Interviewer: The target is an SMI1 / KNR4 family (SUKH-1) protein from Chitinophaga.

Target sequence: MAAEYLYMDFLLGYKEYFGIAGACTEEEVTEIEGKLGVKFPRSYREVYLILGKHRGFRFIDDNSYKFPQYEEMRAGAEEIMSQCDIDFVLDKNMFIVGCFMENGIFYFFKLNEGDDPPVYRYEEGDREYKLTAESCSSFIQQRNWYSGYLYLKKGEDKKSEKG

Starting minibinder: MSKKQKLAQEIIDMIEEGGDEVELEDVLDLLEEYADTDSDDDEESKALKKKLLMAIFGFIGRKQMKDPDLDTTRANALFQKIMKQ

Predicted complex (target, then binder):
């Protein structure tokens, strides 16, 4: 059979090589979309289908499938924006994929920019956001090295505890 | 140790001993040589490969925490190649 994923096949590679569990079903992703009131771009939907429940590859932060955590993350982005005058507003088309309050940075893509949309970064103090990745798949592929490492290390620690 | 095993250990040692002073491209040059070197499928070689890939995950992750614009495209390509070997 051909690969099922158009954009996030590299995540499947990590999953298979390291034996990682935590995929969402199609129904679970649809439920998440319903709770958030959004339709994910195909690339981002694939992240959930491969590793949506997994902590270690959940990208920049705990940007996760849990609805209450997304609301907190969006509130954090609005707080970062409130620190100075800015030339844009955070609207419903902007989906936050990571929010780092201690650094004053958040990342987002726009829901209406195709199946593998560009990702943007806003930094506290700037008047406008800027492009940080040409696509969601490239953004994910380039960003989650440290969280992946932490997951693999936790797996080793759990094996030691079984003894 | 085989040539491939020596390369893997050299990369691991470089990462662990050099800390933040080590350049990503220097690591990736050695990793490419590692990927291009033939090896056996014995258990020692497989264990060292896993240790190597874990070390590189941590190395790149730490670099990204300090440089959000770090380009990891080459690293990802090498990882995919190595994981399939």
């Amino acid at each position: 059979m051909a690969a099922e994923y158009l954009y996030m096949d590299f995540l499947l590679g990590y999953k298979e090589y390291f034996g990682i569990a935590g995929a969402c079903t199609e129904e679970e992703v649809t439920e998440i979309e319903g709770k958030l009131g959004v339709k994910f771009p195909r690339s981002y939907r694939e992240v959930y289908l491969i590793l949506g429940k997994h902590r270690g590859f959940r990208f920049i932060d705990d940007n996760s499938y849990k609805f209450p955590q997304y609301e907190e993350m969006r509130a954090g982005a609005e707080e970062i924006m409130s620190q100075c005058d800015i030339d844009f507003v955070l609207d419903k088309n902007m989906f936050i994929v990571g929010c780092f309050m201690e650094n004053g940075i958040f990342y987002f893509f726009k829901l209406n920019e195709g199946d593998d949309p560009p990702v943007y970064r806003y930094e506290e103090g700037d008047r406008e956001y800027k492009l940080t990745a040409e696509s969601c798949s490239s953004f994910i592929q380039q960003r989650n090295w440290y969280s992946g490492y932490l997951y693999l290390k936790k797996g080793e620690d759990k094996k030691s505890e079984k003894g | 140790m085989s040539k491939k095993q020596k390369l893997a250990q050299e990369i691991i040692d470089m990462i662990e001993e050099g800390g933040d002073e080590v350049e990503l491209e220097d690591v990736l040059d050695l990793l490419e040589e590692y990927a291009d070197t033939d090896s056996d499928d014995d258990e020692e070689s497989k264990a060292l490969k896993k240790k190597l890939l874990m070390a590189i995950f941590g190395f790149i992750g730490r670099k990204q925490m300090k440089d959000p614009d770090l380009d990891t495209t080459r690293a990802n390509a090498l990882f995919q190649k190595i994981m399939k070997q």

Designer: Every structure and outcome here comes from computation, with nothing measured in an assay.

Interviewer: What happens with F57W and F79Q?

Designer: The variant is predicted to bind more weakly. The binder's Phe57, on helix 3, sits among the target's Tyr14, Phe18, Phe57, Trp145, Gly148, Tyr149 and Leu152, while Phe79, on helix 4, rests against target Tyr14 and Trp145. Tryptophan may crowd this largely aromatic pocket, and glutamine is polar, but the variant has no reliable placement to inspect.

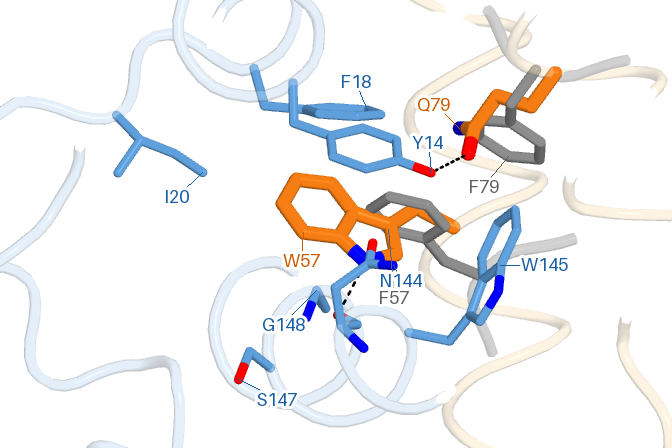
F57W and F79Q near target Tyr14, Phe18 and Trp145, with old side chains gray, new ones orange and target residues blue. Only one of the repeated predictions is pictured each time, with dashes for its possible hydrogen bonds; the description keeps to bonds found in a majority of the models.

Interviewer: And T72A with F79L?

Designer: Predicted binding is weaker. The binder's loop residue Thr72 hydrogen-bonds to target Trp145 and lies against it. Alanine lacks the hydroxyl, and leucine at 79 has no ring, so both could loosen the hold on that tryptophan. The new arrangement is uncertain.

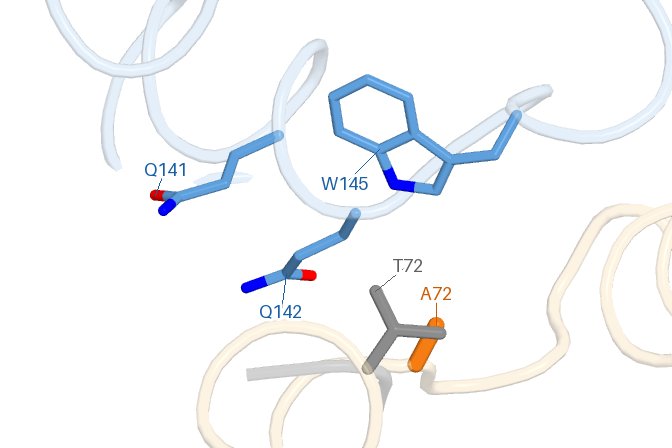
T72A beside target Gln141, Gln142 and Trp145.

Interviewer: How about M54I and Q64M?

Designer: This pair is expected to bind more weakly, so the starting design remains the parent. On helix 3, Met54 touches target Leu152, and Gln64 lies against target Trp145 while hydrogen-bonding to the backbone of Gln142. Methionine cannot replace that bond, which is a possible cause, though no dependable complex emerges to check.

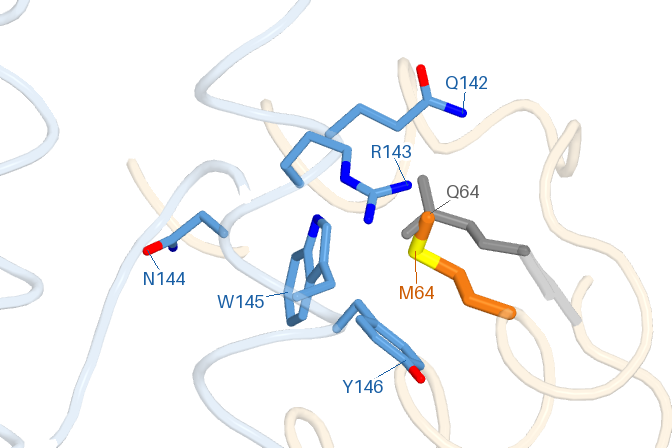
Q64M with target Gln142, Arg143, Trp145 and Tyr146.

Interviewer: What do F57K and Q80N do?

Designer: They make predicted binding much weaker, leaving the binder's position unresolved. Lysine would bring a charge into the target's hydrophobic pocket, which is usually costly. On helix 4, Gln80 touches target Phe10 and hydrogen-bonds to its backbone, and the shorter asparagine might not reach.

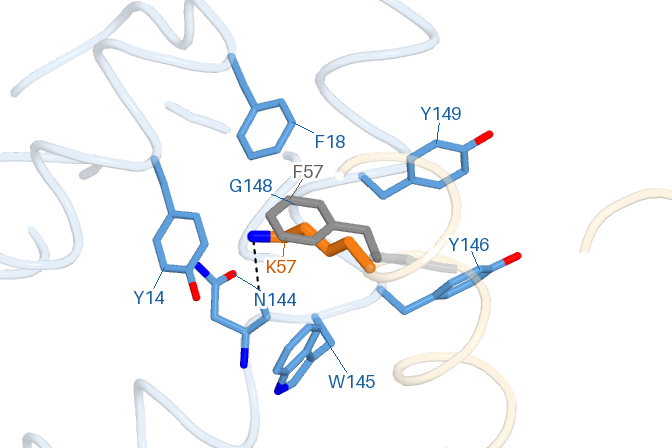
F57K among target Tyr14, Phe18, Trp145 and Tyr149.

Interviewer: What about F57P, R62K and N76M?

Designer: The variant is predicted to bind far more weakly, with no trustworthy docking. Proline gives up the pocket-filling ring and tends to disrupt a helix. Methionine cannot reproduce the hydrogen bonds from Asn76, on helix 4, to target Tyr14 and the Gln141 backbone. Arg62, on helix 3, only grazes target Tyr146. Proline is my main suspect, but it isn't isolated.

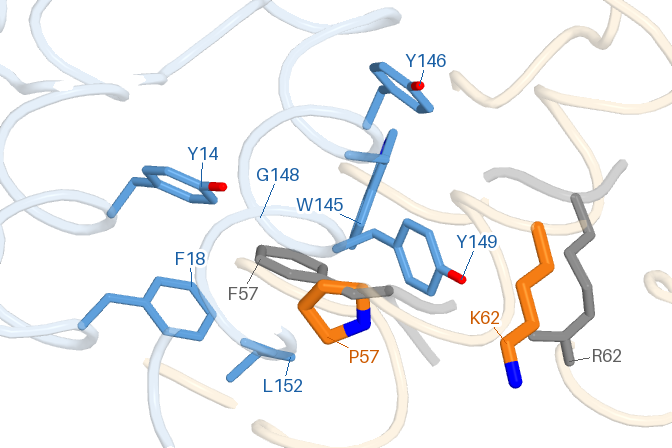
F57P and R62K near target Trp145, Tyr146 and Tyr149.

Interviewer: Now K49E, R62Q and T73K?

Designer: This variant is predicted to bind more tightly and becomes the parent. Lys49, on helix 3, simply leans on target Tyr17. Glutamate keeps that contact and adds a hydrogen bond, its carboxylate being a good partner for a tyrosine hydroxyl. Gln62 still just brushes target Tyr146, and Lys73, on helix 4, loses the threonine's bond to target Gln142.

The binder also loses Gln64's contact with target Trp145, Pro68's backbone bond to Arg143 and Asp71's bond to Gln142. The new bond at 49 may outweigh these losses, though the three mutations share the credit.

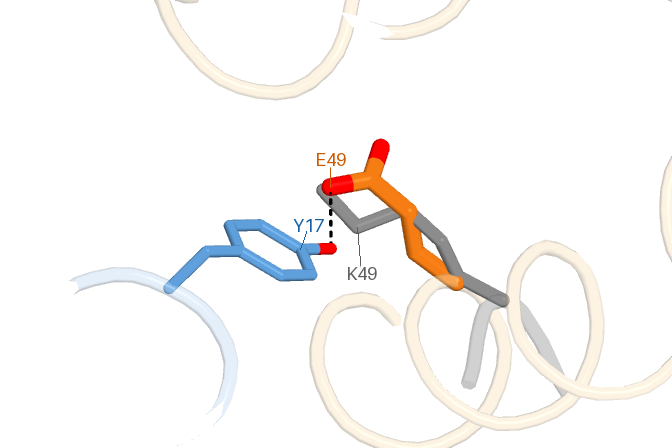
K49E beside target Tyr17.

Interviewer: What follows from E49I and Q62L?

Designer: Much weaker binding is predicted. Isoleucine cannot hydrogen-bond to target Tyr17, and leucine puts a hydrophobic group at the interface's edge, by target Tyr146. Either could matter, and the modelled complex is too uncertain to say.

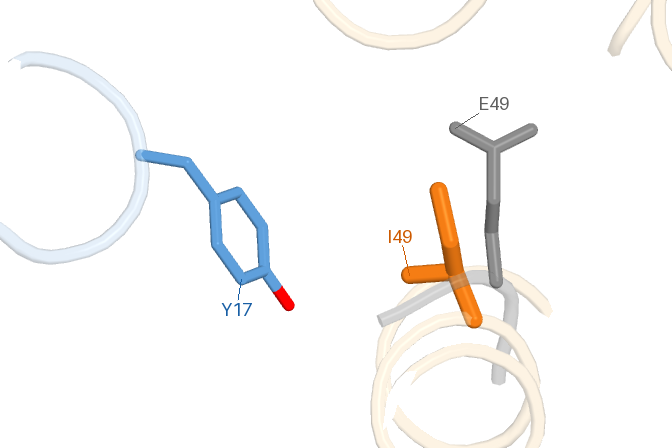
E49I next to target Tyr17.

Interviewer: And E49F with D71T?

Designer: The pair is expected to bind far more weakly. Phe49 still lies against target Tyr17, but the hydrogen bond is gone. Loop position 71 has no lasting target contact before or after, and the binder's Lys73 gains a salt bridge to target Glu134. I infer that packing alone at 49 is a poor substitute, although D71T could contribute.

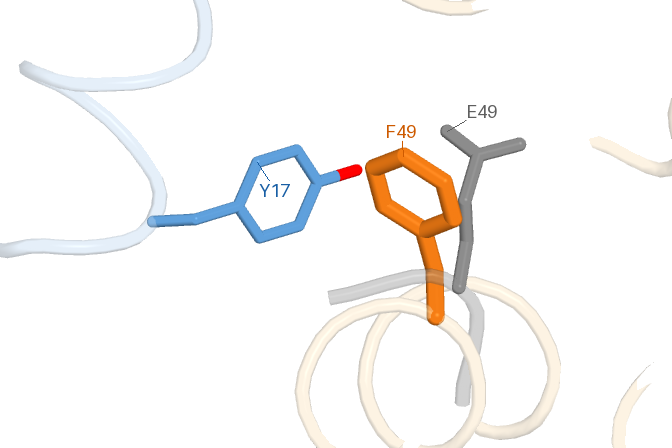
E49F at target Tyr17, with the old binder laid onto the new pose.

Interviewer: How do D41N and M54I fare?

Designer: Predicted binding is tighter, and both are carried forward. Met54 in the parent touches target Leu152 and Glu156. Isoleucine keeps those and adds target Phe18 and Tyr149, so its branched shape seems to suit this hydrophobic patch. Loop position 41 stays clear of the target but might act indirectly. The earlier loss with M54I may therefore reflect Q64M or the different parent.

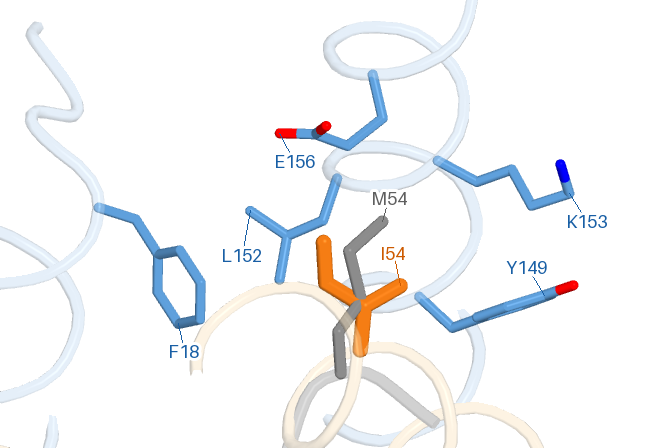
M54I among target Phe18, Tyr149, Leu152 and Glu156.

Interviewer: What about F57I and L70I?

Designer: That variant is predicted to bind more weakly. Ile57 keeps target Trp145 and Tyr149 and picks up Phe18, but loses the target's Tyr14, Phe57 and Gly148. It may be too short to span the pocket. Loop position 70 skims target Gln142 either way. Elsewhere, the binder's Ile54, Gln62 and Thr72 lose contacts with target Glu156, Tyr146 and Gln142, respectively.

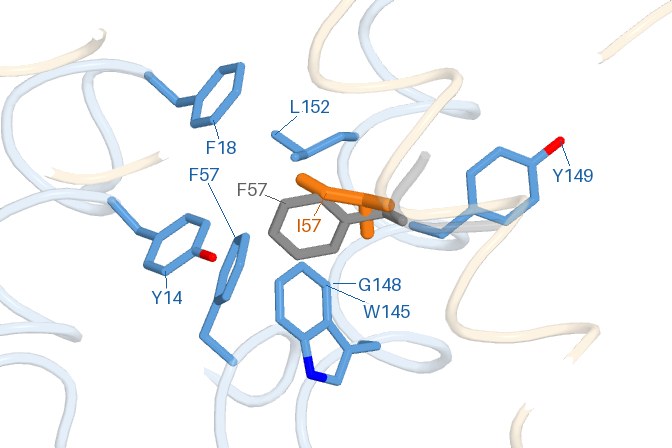
F57I surrounded by target Tyr14, Phe18, Phe57, Trp145 and Tyr149.

Interviewer: And F57M with N76W?

Designer: Predicted binding is essentially unchanged, so the parent stays. Met57 keeps most of the phenylalanine's contacts, trading the target's Phe57 for Leu152. Trp76 gives up hydrogen bonds to target Tyr14 and Gln141 but spreads across Phe10, Tyr14, Gln141 and Trp145. Its bulk may displace its helix 4 neighbours, since Phe79, Gln80 and Met83 lose contact with target Tyr14, Phe10 and Gly13, respectively.

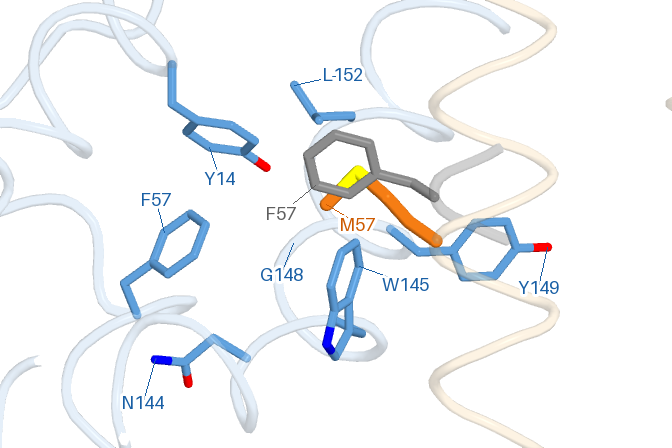
F57M with target Tyr14, Trp145, Tyr149 and Leu152.

Interviewer: What happens with E49D, Q62L and T72I?

Designer: Binding is predicted to be much weaker, and the binder finds no convincing placement. Aspartate keeps the charge but may be too short for target Tyr17. Leucine replaces a glutamine that now rests against target Tyr146. Isoleucine resembles threonine in shape but lacks the hydroxyl for bonding to target Trp145. Their effects cannot be separated.

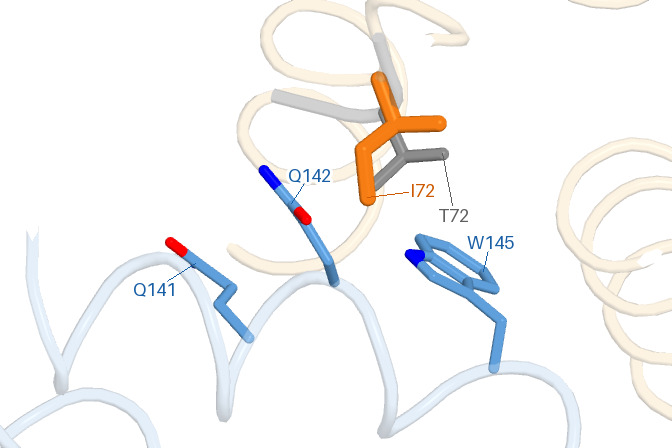
T72I near target Gln141, Gln142 and Trp145.

Interviewer: How about F57M with N76A?

Designer: This combination is predicted to bind more tightly and becomes the parent. The long, flexible Met57 keeps all the parent phenylalanine's contacts and adds target Leu152. Ala76 loses the asparagine's hydrogen bonds but still nestles against target Gln141 and Trp145. Meanwhile, the binder's Thr72 gains a bond to the backbone of target Gln142, and the Lys73 backbone also bonds to that residue.

Only position 76 differs from the variant with F57M and N76W, so alanine is favored over tryptophan here, perhaps because it lets helix 4 settle closer.

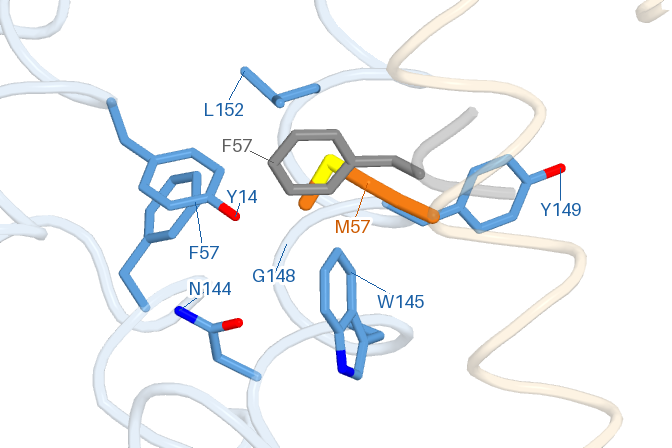
F57M amid target Tyr14, Phe57, Trp145, Tyr149 and Leu152.

Interviewer: What do D69L and A76N do?

Designer: They weaken predicted binding. Leucine removes the salt bridge between the binder's loop residue Asp69 and target Arg121. Asn76 regains a hydrogen bond to target Gln141, yet Pro68 loses its bond to target Arg143, and the new bonds from Thr72 and Lys73 to target Gln142 disappear. Either mutation could be unsettling the loop.

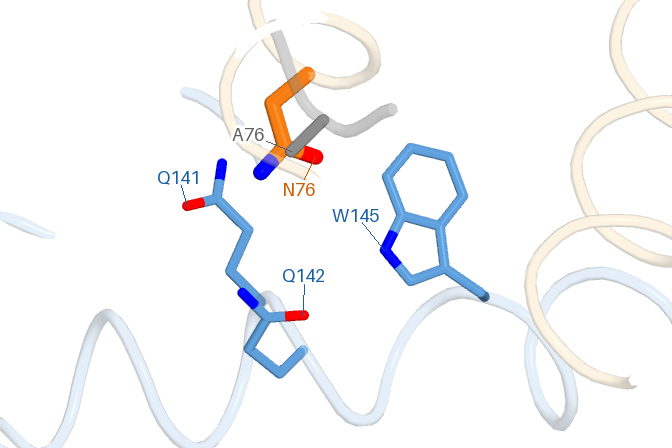
A76N beside target Gln141, Gln142 and Trp145.

Interviewer: And E49W with F79Y?

Designer: The variant is expected to bind far more weakly, with no credible pose. Tryptophan replaces the carboxylate that bonds to target Tyr17, and tyrosine adds a hydroxyl where Phe79 meets target Tyr14 and Trp145. A lost bond and crowding are both plausible.

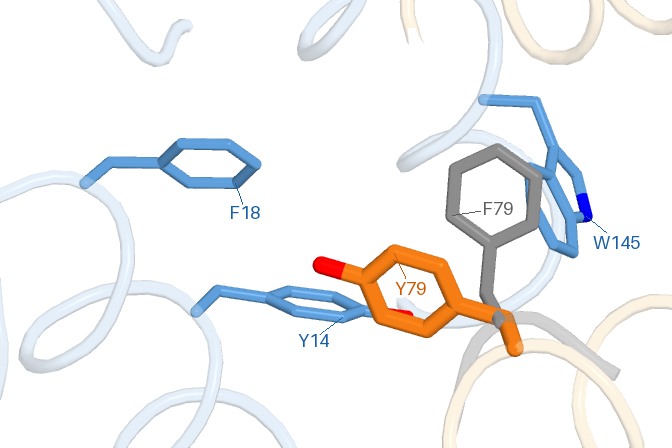
F79Y near target Tyr14, Phe18 and Trp145.

Interviewer: Which design comes out best overall?

Designer: The one carrying D41N, K49E, M54I, F57M, R62Q, T73K and N76A. It is predicted to bind much more tightly than the start, with a confidently modelled interface.

Final sequence: MSKKQKLAQEIIDMIEEGGDEVELEDVLDLLEEYADTDSDNDEESKALEKKLLIAIMGFIGQKQMKDPDLDTKRAAALFQKIMKQ

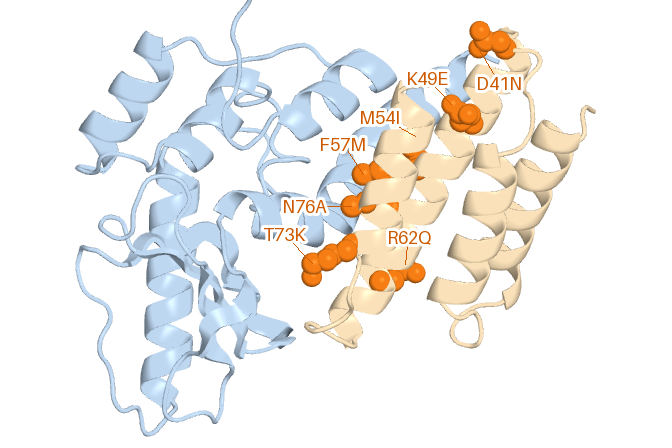
The whole final complex, with the target pale blue, the binder pale orange and side chains that differ from the start as orange spheres.

Interviewer: So what does this target want from a binder?

Designer: The predictions favor a hydrophobic core covering the target's Tyr14, Phe18, Trp145, Tyr149 and Leu152. On the binder, that means methionine or phenylalanine at 57, isoleucine at 54 and phenylalanine at 79, supported by Leu53, Ile60 and Met83. Small alanine suits 76, particularly alongside Met57.

Around that core, they favor well-placed polar groups: Glu49 for target Tyr17, Asp69 for target Arg121, Gln64 for the target's Gln142 backbone, and Thr72 for target Gln142 and Trp145.

They disfavor variants with lysine, proline, tryptophan or isoleucine at 57, leucine at 62, replacements for Phe79, or the loss of those polar groups. Every variant replacing Glu49 is predicted to bind much more weakly. Since the mutations all come in combinations, each single-position preference remains an inference.